# Varying a nanobody against a bacterial PIN domain-containing protein

Target, a bacterial PIN domain-containing protein: MILLDTHIWIRWLLPTDPLPPTLIEQIEQADAVCISSISCWEATMLEKKQRIALPLPIKDWLEEATQCSNVDVLPITCEISQLSGTLPEHHKDPADRIIIATSIIHDLQLMSLDGYFPDYQELSGRLITR

Starting nanobody: QVQLVESGGGMVQPGGSLRLSCAASGFTVYEYLMSWVRRAPGKGPEWVSYIVAYASKALYADSVKGRFTISRDNAKNTLYLQMNSLKPEDTALYYCARLEDFAGPNNYWGQGTQVTVSS

Computed backbone of the complex, before any changes:
């Protein structure tokens, strides 16, 4: 099972700023793909701020991009929230810290092109960047 | 040069089925996000479905979910739309598109094929 960060998930499913084919192939070959529920919030904010363009209203697109697309949405638990708050300060964005914590708690491979994620020892051996 | 040619439209009764084809040349269909878009009489364009580049993942508008299936044949470099359980509101000119951005001006379109659903 691969956890996608928000920008990987968006770039996989939308035409703008497409992923390298090697990452898309790994997503396609994975037994299961998931995102954090925080990624749904991030997509909503990006659409609201006109940073992404969607073919559907955000609510309908999210349903299509998750449940109908066999992408599991993992909830933010108290344990995930607590861990995200204690992570080293390499990255300060709360959403990205929650995604990192989700990867750790669920013992998942995490796909991301974020420049700060490699600084986390906790992601050693689980971070997919290519 | 990029070229998209739709075919397979026609008249059909409600509840019927049609399969639209889009023959592509000048590029490899598998390498791009490909879409079907329709324009009903007196209405603007409506996105119907798209299929993700390098993958089998497809997304559908709520109005066609469960009734329409997008697919491609890489050997024939052709995009398809299987339309089942057709309704009068599906009557439209159906376009094949290679999308660069849902909001952008630089997409490539075919000429369209007419689908008419009436008794």
């Amino acid at each position: 099972m691969i956890l996608l960060d928000t920008h990987i998930w968006i770039r996989w499913l939308l035409p703008t700023d497409p992923l390298p084919p090697t990452l898309i192939e790994q997503i396609e070959q994975a037994d299961a793909v998931c995102i954090s529920s925080i990624s749904c919030w991030e997509a909503t904010m990006l659409e609201k701020k006109q940073r992404i363009a969607l073919p559907l209203p955000i609510k309908d697109w999210l349903e299509e991009a998750t449940q109908c697309s066999n992408v599991d949405v993992l909830p933010i638990t108290c344990e995930i929230s607590q861990l995200s708050g204690t992570l080293p300060e390499h990255h300060k964005d709360p959403a990205d810290r929650i995604i990192i914590a989700t990867s750790i708690i669920h013992d998942l491979q995490l796909m991301s092109l974020d420049g700060y994620f490699p600084d986390y020892q906790e992601l050693s051996g689980r971070l997919i960047t290519r | 040069q990029v070229q998209l040619v739709e075919s397979g439209g026609g008249m059909v009764q409600p509840g019927g089925s049609l399969r639209l084809s889009c023959a592509a040349s000048g590029f490899t269909v598998y390498e791009y996000l490909m879409s079907w878009v329709r324009r009903a009489p007196g209405k603007g364009p409506e996105w119907v479905s798209y299929i993700v580049a390098y993958a089998s993942k497809a997304l559908y508008a709520d109005s066609v979910k469960g009734r329409f299936t997008i697919s491609r044949d890489n050997a024939k470099n052709t995009l398809y739309l299987q339309m089942n359980s057709l309704k009068p509101e599906d009557t439209a000119l159906y376009y094949c598109a290679r999308l660069e951005d849902f909001a952008g001006p630089n997409n490539y379109w075919g000429q369209g094929t007419q689908v008419t659903v009436s008794s």

All structures were predicted, and every effect on binding was computed from them rather than measured.

## 1. Ser56His + Phe102Ile

Ser56His + Phe102Ile left the nanobody a far weaker predicted binder. In the starting design, CDR2 Ser56 hydrogen-bonded to target Glu28, while CDR3 Phe102 lay against target Leu14, Pro15 and Pro55. The mutant could not be placed reliably on the target, so its contacts were unknown and the start remained the incumbent.

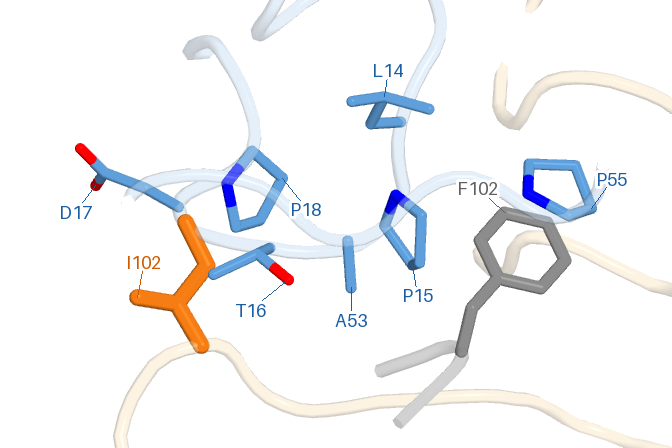
Phe102Ile overlaid on the earlier pose, with the old side chain gray, the new one orange and target residues, including Leu14, Pro15 and Pro55, blue. Here and below, any dashes link polar atoms that lie close in one sampled model; only those that persist from model to model count as bonds in the text.

## 2. Tyr50Met + Leu59Met

In the Tyr50Met + Leu59Met mutant, modelled binding was far weaker than in the incumbent. In CDR2, Tyr50 had hydrogen-bonded to target Trp61 and the Leu13 backbone, and Leu59 had rested against target Glu64. Methionine lacks tyrosine's hydroxyl, a plausible cost, but no trustworthy complex emerged to show it.

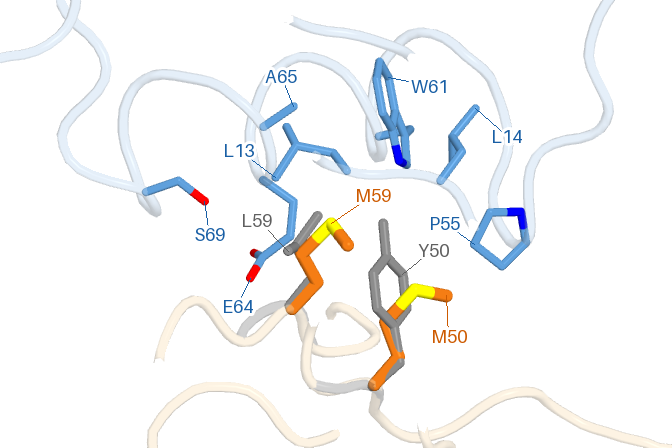
Tyr50Met + Leu59Met overlaid on the earlier pose, near target Leu13, Trp61 and Glu64.

## 3. Ser56Tyr + Phe102Leu

With Ser56Tyr + Phe102Leu, predicted binding went down sharply. The mutant's placement was uncertain. A bulky tyrosine may not fit where serine met target Glu28, or leucine may cover the target's Leu14 and Pro15 less well than a flat ring.

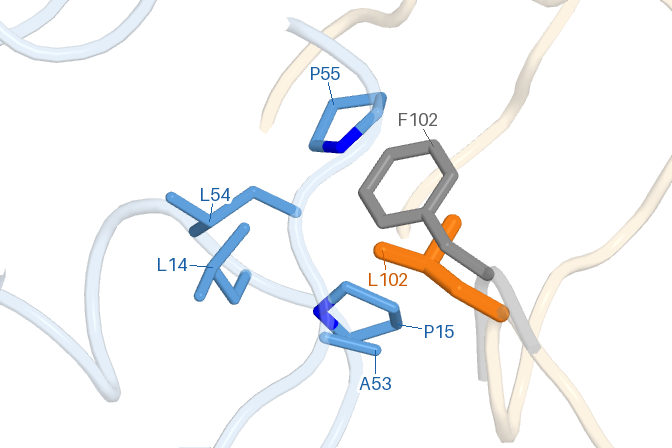
Phe102Leu beside target Leu14, Pro15 and Pro55.

## 4. Lys57Thr + Leu59Tyr

Lys57Thr + Leu59Tyr made the nanobody a much weaker binder in the prediction, with no dependable pose. Its Lys57 had lain against target Trp12 and Ser69 and hydrogen-bonded to the latter's backbone. Threonine may have lacked that reach, or tyrosine may have crowded the target helix at Glu64.

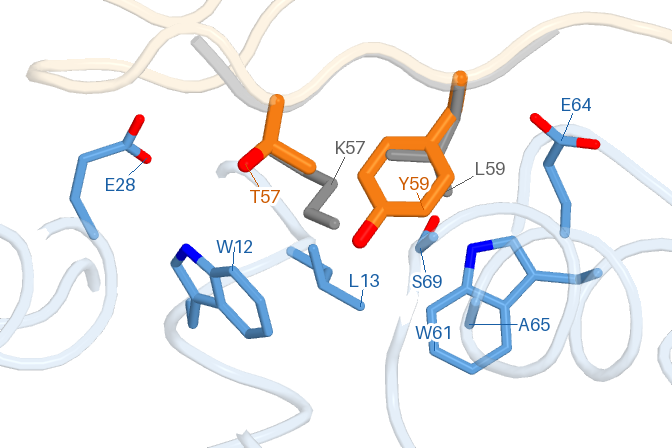
Lys57Thr + Leu59Tyr superimposed on the earlier pose, near target Trp12, Glu64 and Ser69.

## 5. Tyr50Leu + Phe102Leu

For Tyr50Leu + Phe102Leu, computed affinity was far below the incumbent's. Leucine is hydrophobic, but its side chain cannot reproduce Tyr50's hydrogen bonds to target Leu13 and Trp61 or Phe102's broad face. The complex was too uncertain to show which loss mattered.

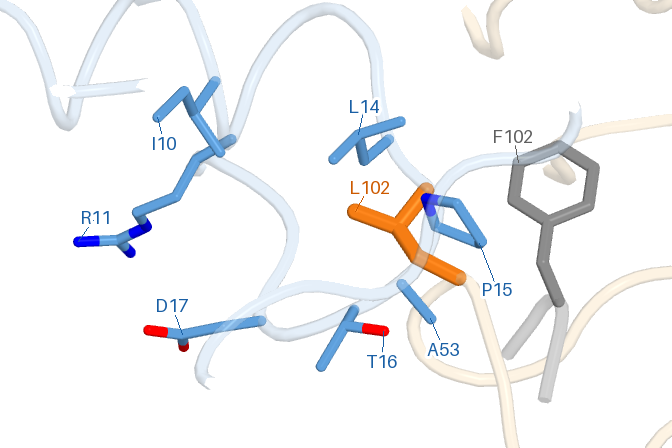
Phe102Leu overlaid on the earlier pose, near target Leu14, Pro15 and Ala53.

## 6. Ser56Gly + Leu59Asp

Under Ser56Gly + Leu59Asp, expected binding fell steeply, and no reliable arrangement was found. Glycine removed the hydroxyl available to target Glu28, while aspartate put a negative charge where leucine had met target Glu64. Either could have been responsible.

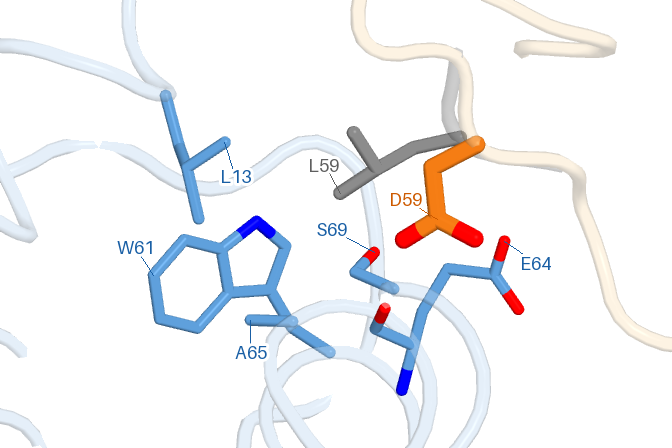
Leu59Asp superimposed on the earlier pose, near target Trp61, Glu64 and Ala65.

## 7. Leu33Tyr

Leu33Tyr left the nanobody a far stronger predicted binder and became the incumbent. In CDR1, leucine had touched target Leu14 and Pro15. Tyrosine kept both, reached target Trp12 and Pro18, and hydrogen-bonded to the backbone of Arg11 and Trp12. The nanobody's Lys57 also gained contact with target Leu13. A six-membered ring probably suited this junction of helix and loop better than a branched chain.

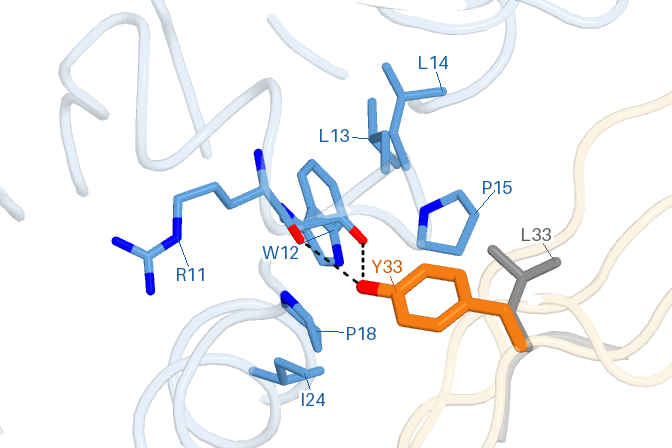
Leu33Tyr among target Arg11, Trp12, Leu14, Pro15 and Pro18.

## 8. Ala103His

In the Ala103His mutant, modelled binding was about as strong as in the incumbent, which was retained. CDR3 Ala103 had only grazed target Ala53, whereas histidine pressed against it and hydrogen-bonded to the target's Leu54 backbone. However, nanobody Asp101 lost a hydrogen bond to target Thr16, and Phe102 lost contact with target Ala53. The gains and losses apparently cancelled.

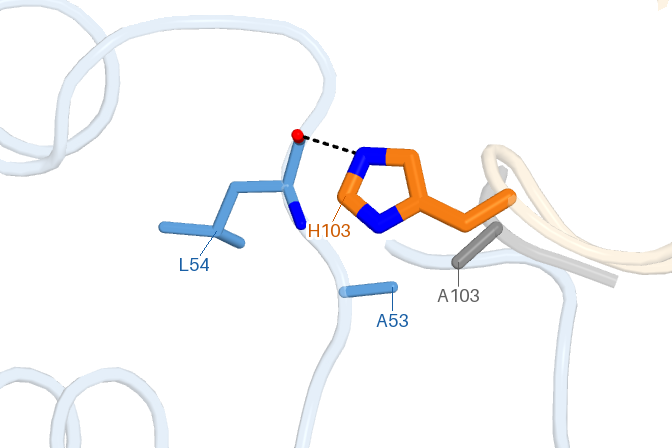
Ala103His beside target Ala53 and Leu54.

## 9. Tyr33Phe + Ala55Gly

With Tyr33Phe + Ala55Gly, predicted binding went up, and both mutations were carried forward. Phe33 gave up tyrosine's hydrogen bonds and its contacts with target Trp12 and Pro18, settling against Leu13, Leu14 and Pro15. In CDR2, Ala55 had leaned on target Glu28, while glycine only brushed it and Ile24. Nanobody Asp62 also no longer sat near the like-charged target Glu63. The hydroxyl at position 33 thus seemed dispensable, although neither mutation could be credited alone.

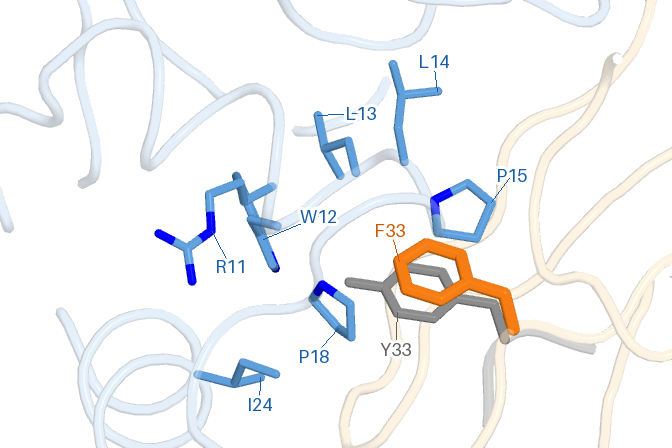
Tyr33Phe beside target Leu13, Leu14 and Pro15.

## 10. Tyr50Val + Ser56Lys

Tyr50Val + Ser56Lys produced a far weaker computed binder. Tyr50 had hydrogen-bonded to target Leu13 and Trp61 and touched Pro55, but valine made no lasting contact. Lys56 held target Glu28 through its own backbone only, losing serine's side-chain bond, and nanobody Leu59 parted from target Trp61. Offering glutamate an opposite charge yielded no salt bridge here.

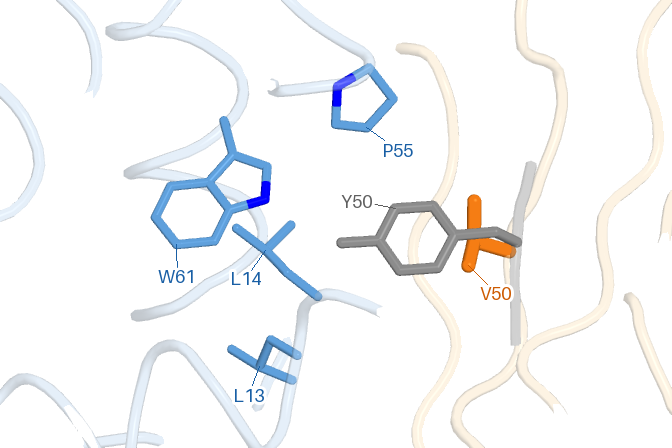
Tyr50Val with target Leu13, Pro55 and Trp61.

## 11. Val52Leu + Phe102Ala

In the Val52Leu + Phe102Ala mutant, predicted binding was weaker than in the incumbent. Leu52 added target Trp12 to valine's contact with Leu13. Ala102 still met target Pro15 and Pro55 but lost Leu14, Ala53 and Leu54, and nanobody Ser56 lost its hydrogen bonds to target Glu28. Those losses probably outweighed the added packing.

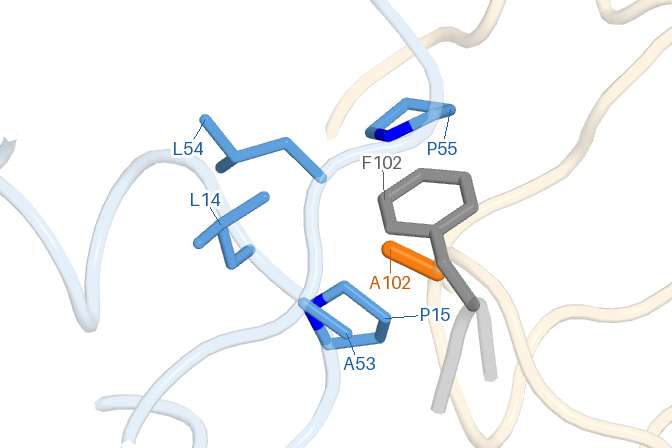
Phe102Ala with target Leu14, Pro15, Ala53, Leu54 and Pro55.

## 12. Tyr50Thr + Asp101Glu

With Tyr50Thr + Asp101Glu, modelled binding dropped sharply, leaving no credible pose. CDR3 Asp101 had only skimmed target Pro15, Thr16 and Ala53. Threonine's inability to match Tyr50's reach to target Leu13 and Trp61 seemed the likelier cause, though it was not tested alone.

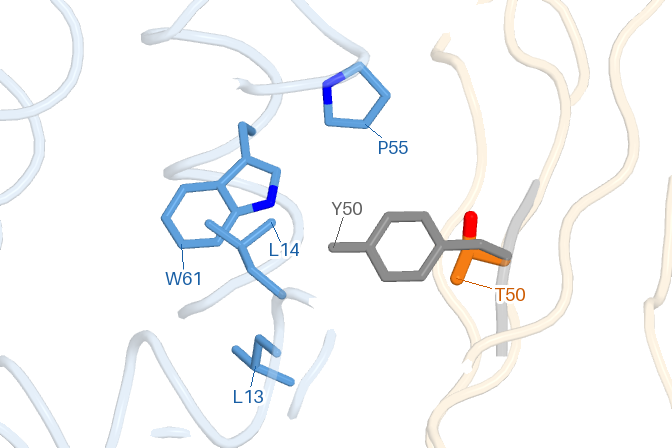
Tyr50Thr overlaid on the earlier pose, near target Leu13, Pro55 and Trp61.

## 13. Tyr50Val + Lys57His

Tyr50Val + Lys57His left the nanobody a weaker predicted binder. Val50 again had no stable partner. His57 preserved lysine's packing against target Trp12 and Ser69, hydrogen-bonded to Ser69, and bonded to target Glu28 through its own backbone. These contacts may explain why the decline was milder than with Tyr50Val + Ser56Lys, but so may keeping Ser56.

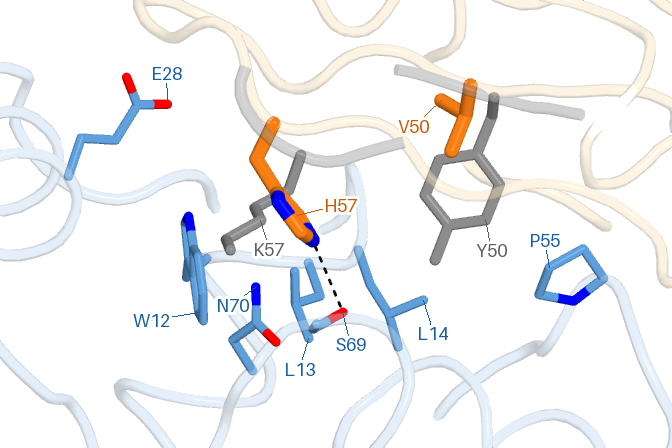
Tyr50Val + Lys57His with target Trp12, Leu13, Glu28 and Ser69.

## 14. Phe33Leu + Tyr54Phe

For Phe33Leu + Tyr54Phe, expected affinity was far lower than the incumbent's. Leu33 retained target Leu14 and Pro15 but lost Leu13, and nanobody Leu59 lost target Trp61. In CDR2, Phe54 covered target Pro21 and Ile24 as tyrosine had. The contacts pointed to position 33, consistent with mutant 7, without excluding a role for Tyr54's hydroxyl.

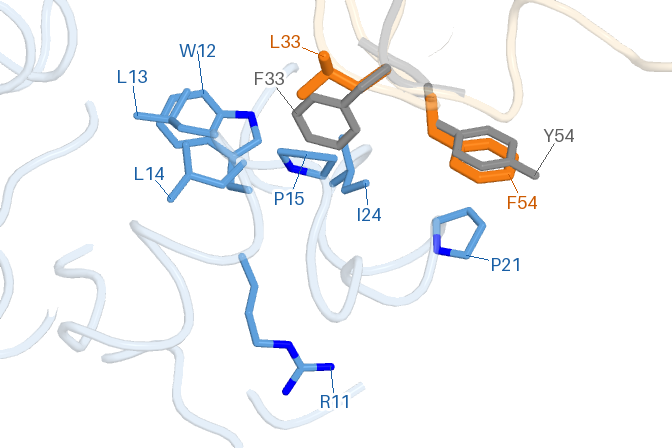
Phe33Leu + Tyr54Phe with target Leu13, Leu14, Pro15, Pro21 and Ile24.

## 15. Phe33Trp + Phe102Tyr

With Phe33Trp + Phe102Tyr, computed binding fell a long way. Trp33 exchanged target Leu13 for Pro18, while Tyr102 kept target Leu14, Ala53 and Pro55 but lost Pro15 and Leu54. Both remained aromatic, suggesting that extra bulk or polarity fitted poorly in at least one of these largely nonpolar sites.

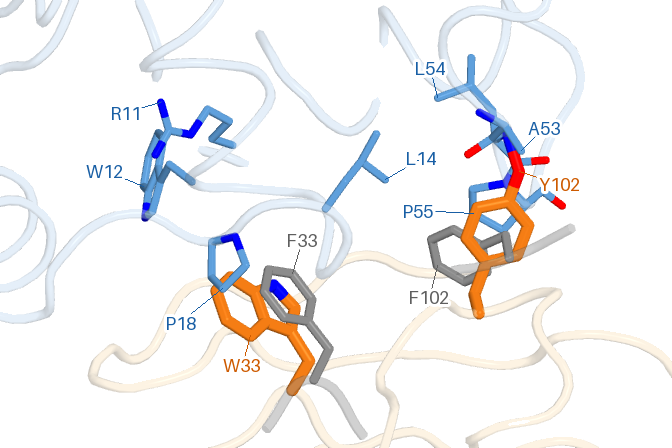
Phe33Trp + Phe102Tyr with target Leu14, Pro18, Ala53 and Pro55.

## 16. Ala53Gln + Leu99Ile

Ala53Gln + Leu99Ile made the nanobody a stronger predicted binder and became the incumbent. The nanobody's Ala53 had scarcely reached target Ile24, whereas the longer glutamine lay against it. In CDR3, Ile99 kept leucine's contact with target Pro15. Meanwhile, nanobody Phe102 lost target Ala53, and nanobody Asp62 approached the like-charged target Asp60. The new packing may have helped, but these mixed changes did not fully explain the gain or assign it to one mutation.

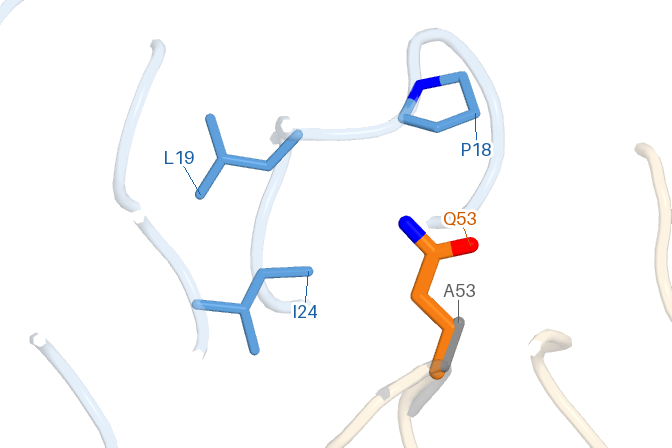
Ala53Gln near target Pro18, Leu19 and Ile24.

## The resulting design

The best design was mutant 16, which differed from the start by Leu33Phe + Ala53Gln + Ala55Gly + Leu99Ile. It was predicted to bind far better than the start, with a confidently modelled interface.

Final nanobody: QVQLVESGGGMVQPGGSLRLSCAASGFTVYEYFMSWVRRAPGKGPEWVSYIVQYGSKALYADSVKGRFTISRDNAKNTLYLQMNSLKPEDTALYYCARIEDFAGPNNYWGQGTQVTVSS

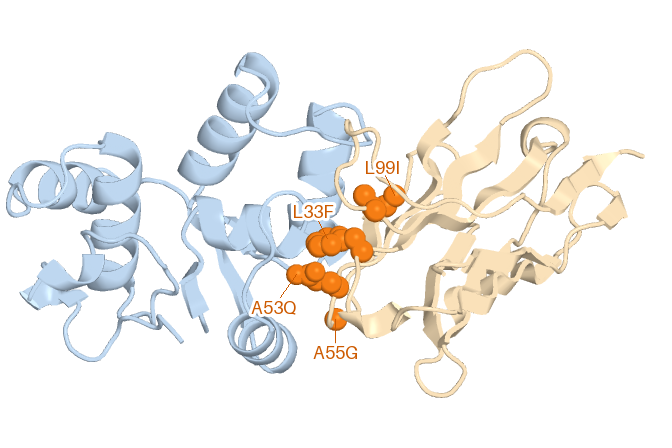
The final complex, with the target pale blue, the nanobody pale orange and the side chains that differ from the start as orange spheres.

## What this target wants from a binder

The predictions favored six-membered aromatic rings around the target's nonpolar Leu13, Leu14, Pro15 and Pro55. On the nanobody, that meant phenylalanine or tyrosine at 33, phenylalanine at 102, and tyrosine at 50, where it also hydrogen-bonded to target Trp61 and the Leu13 backbone. Of these positions, only 33 was tested alone.

Around that core, the favored design placed Gln53 and Tyr54 against target Ile24, a small polar Ser56 at target Glu28, and a long Lys57 along target Trp12 and Ser69. Its hydrophobic Leu59 and Ile99 met target Trp61 and Pro15 respectively. Framework Lys65, never varied, formed salt bridges with target Glu63 and Glu64.

The predictions disfavored nonaromatic residues at nanobody positions 50 and 102, leucine at 33, and enlarging 33 and 102 together. Every mutant replacing Ser56 or Leu59 also fared much worse. Most of these warnings came from paired mutations, so they apply more firmly to the pairs than to either member.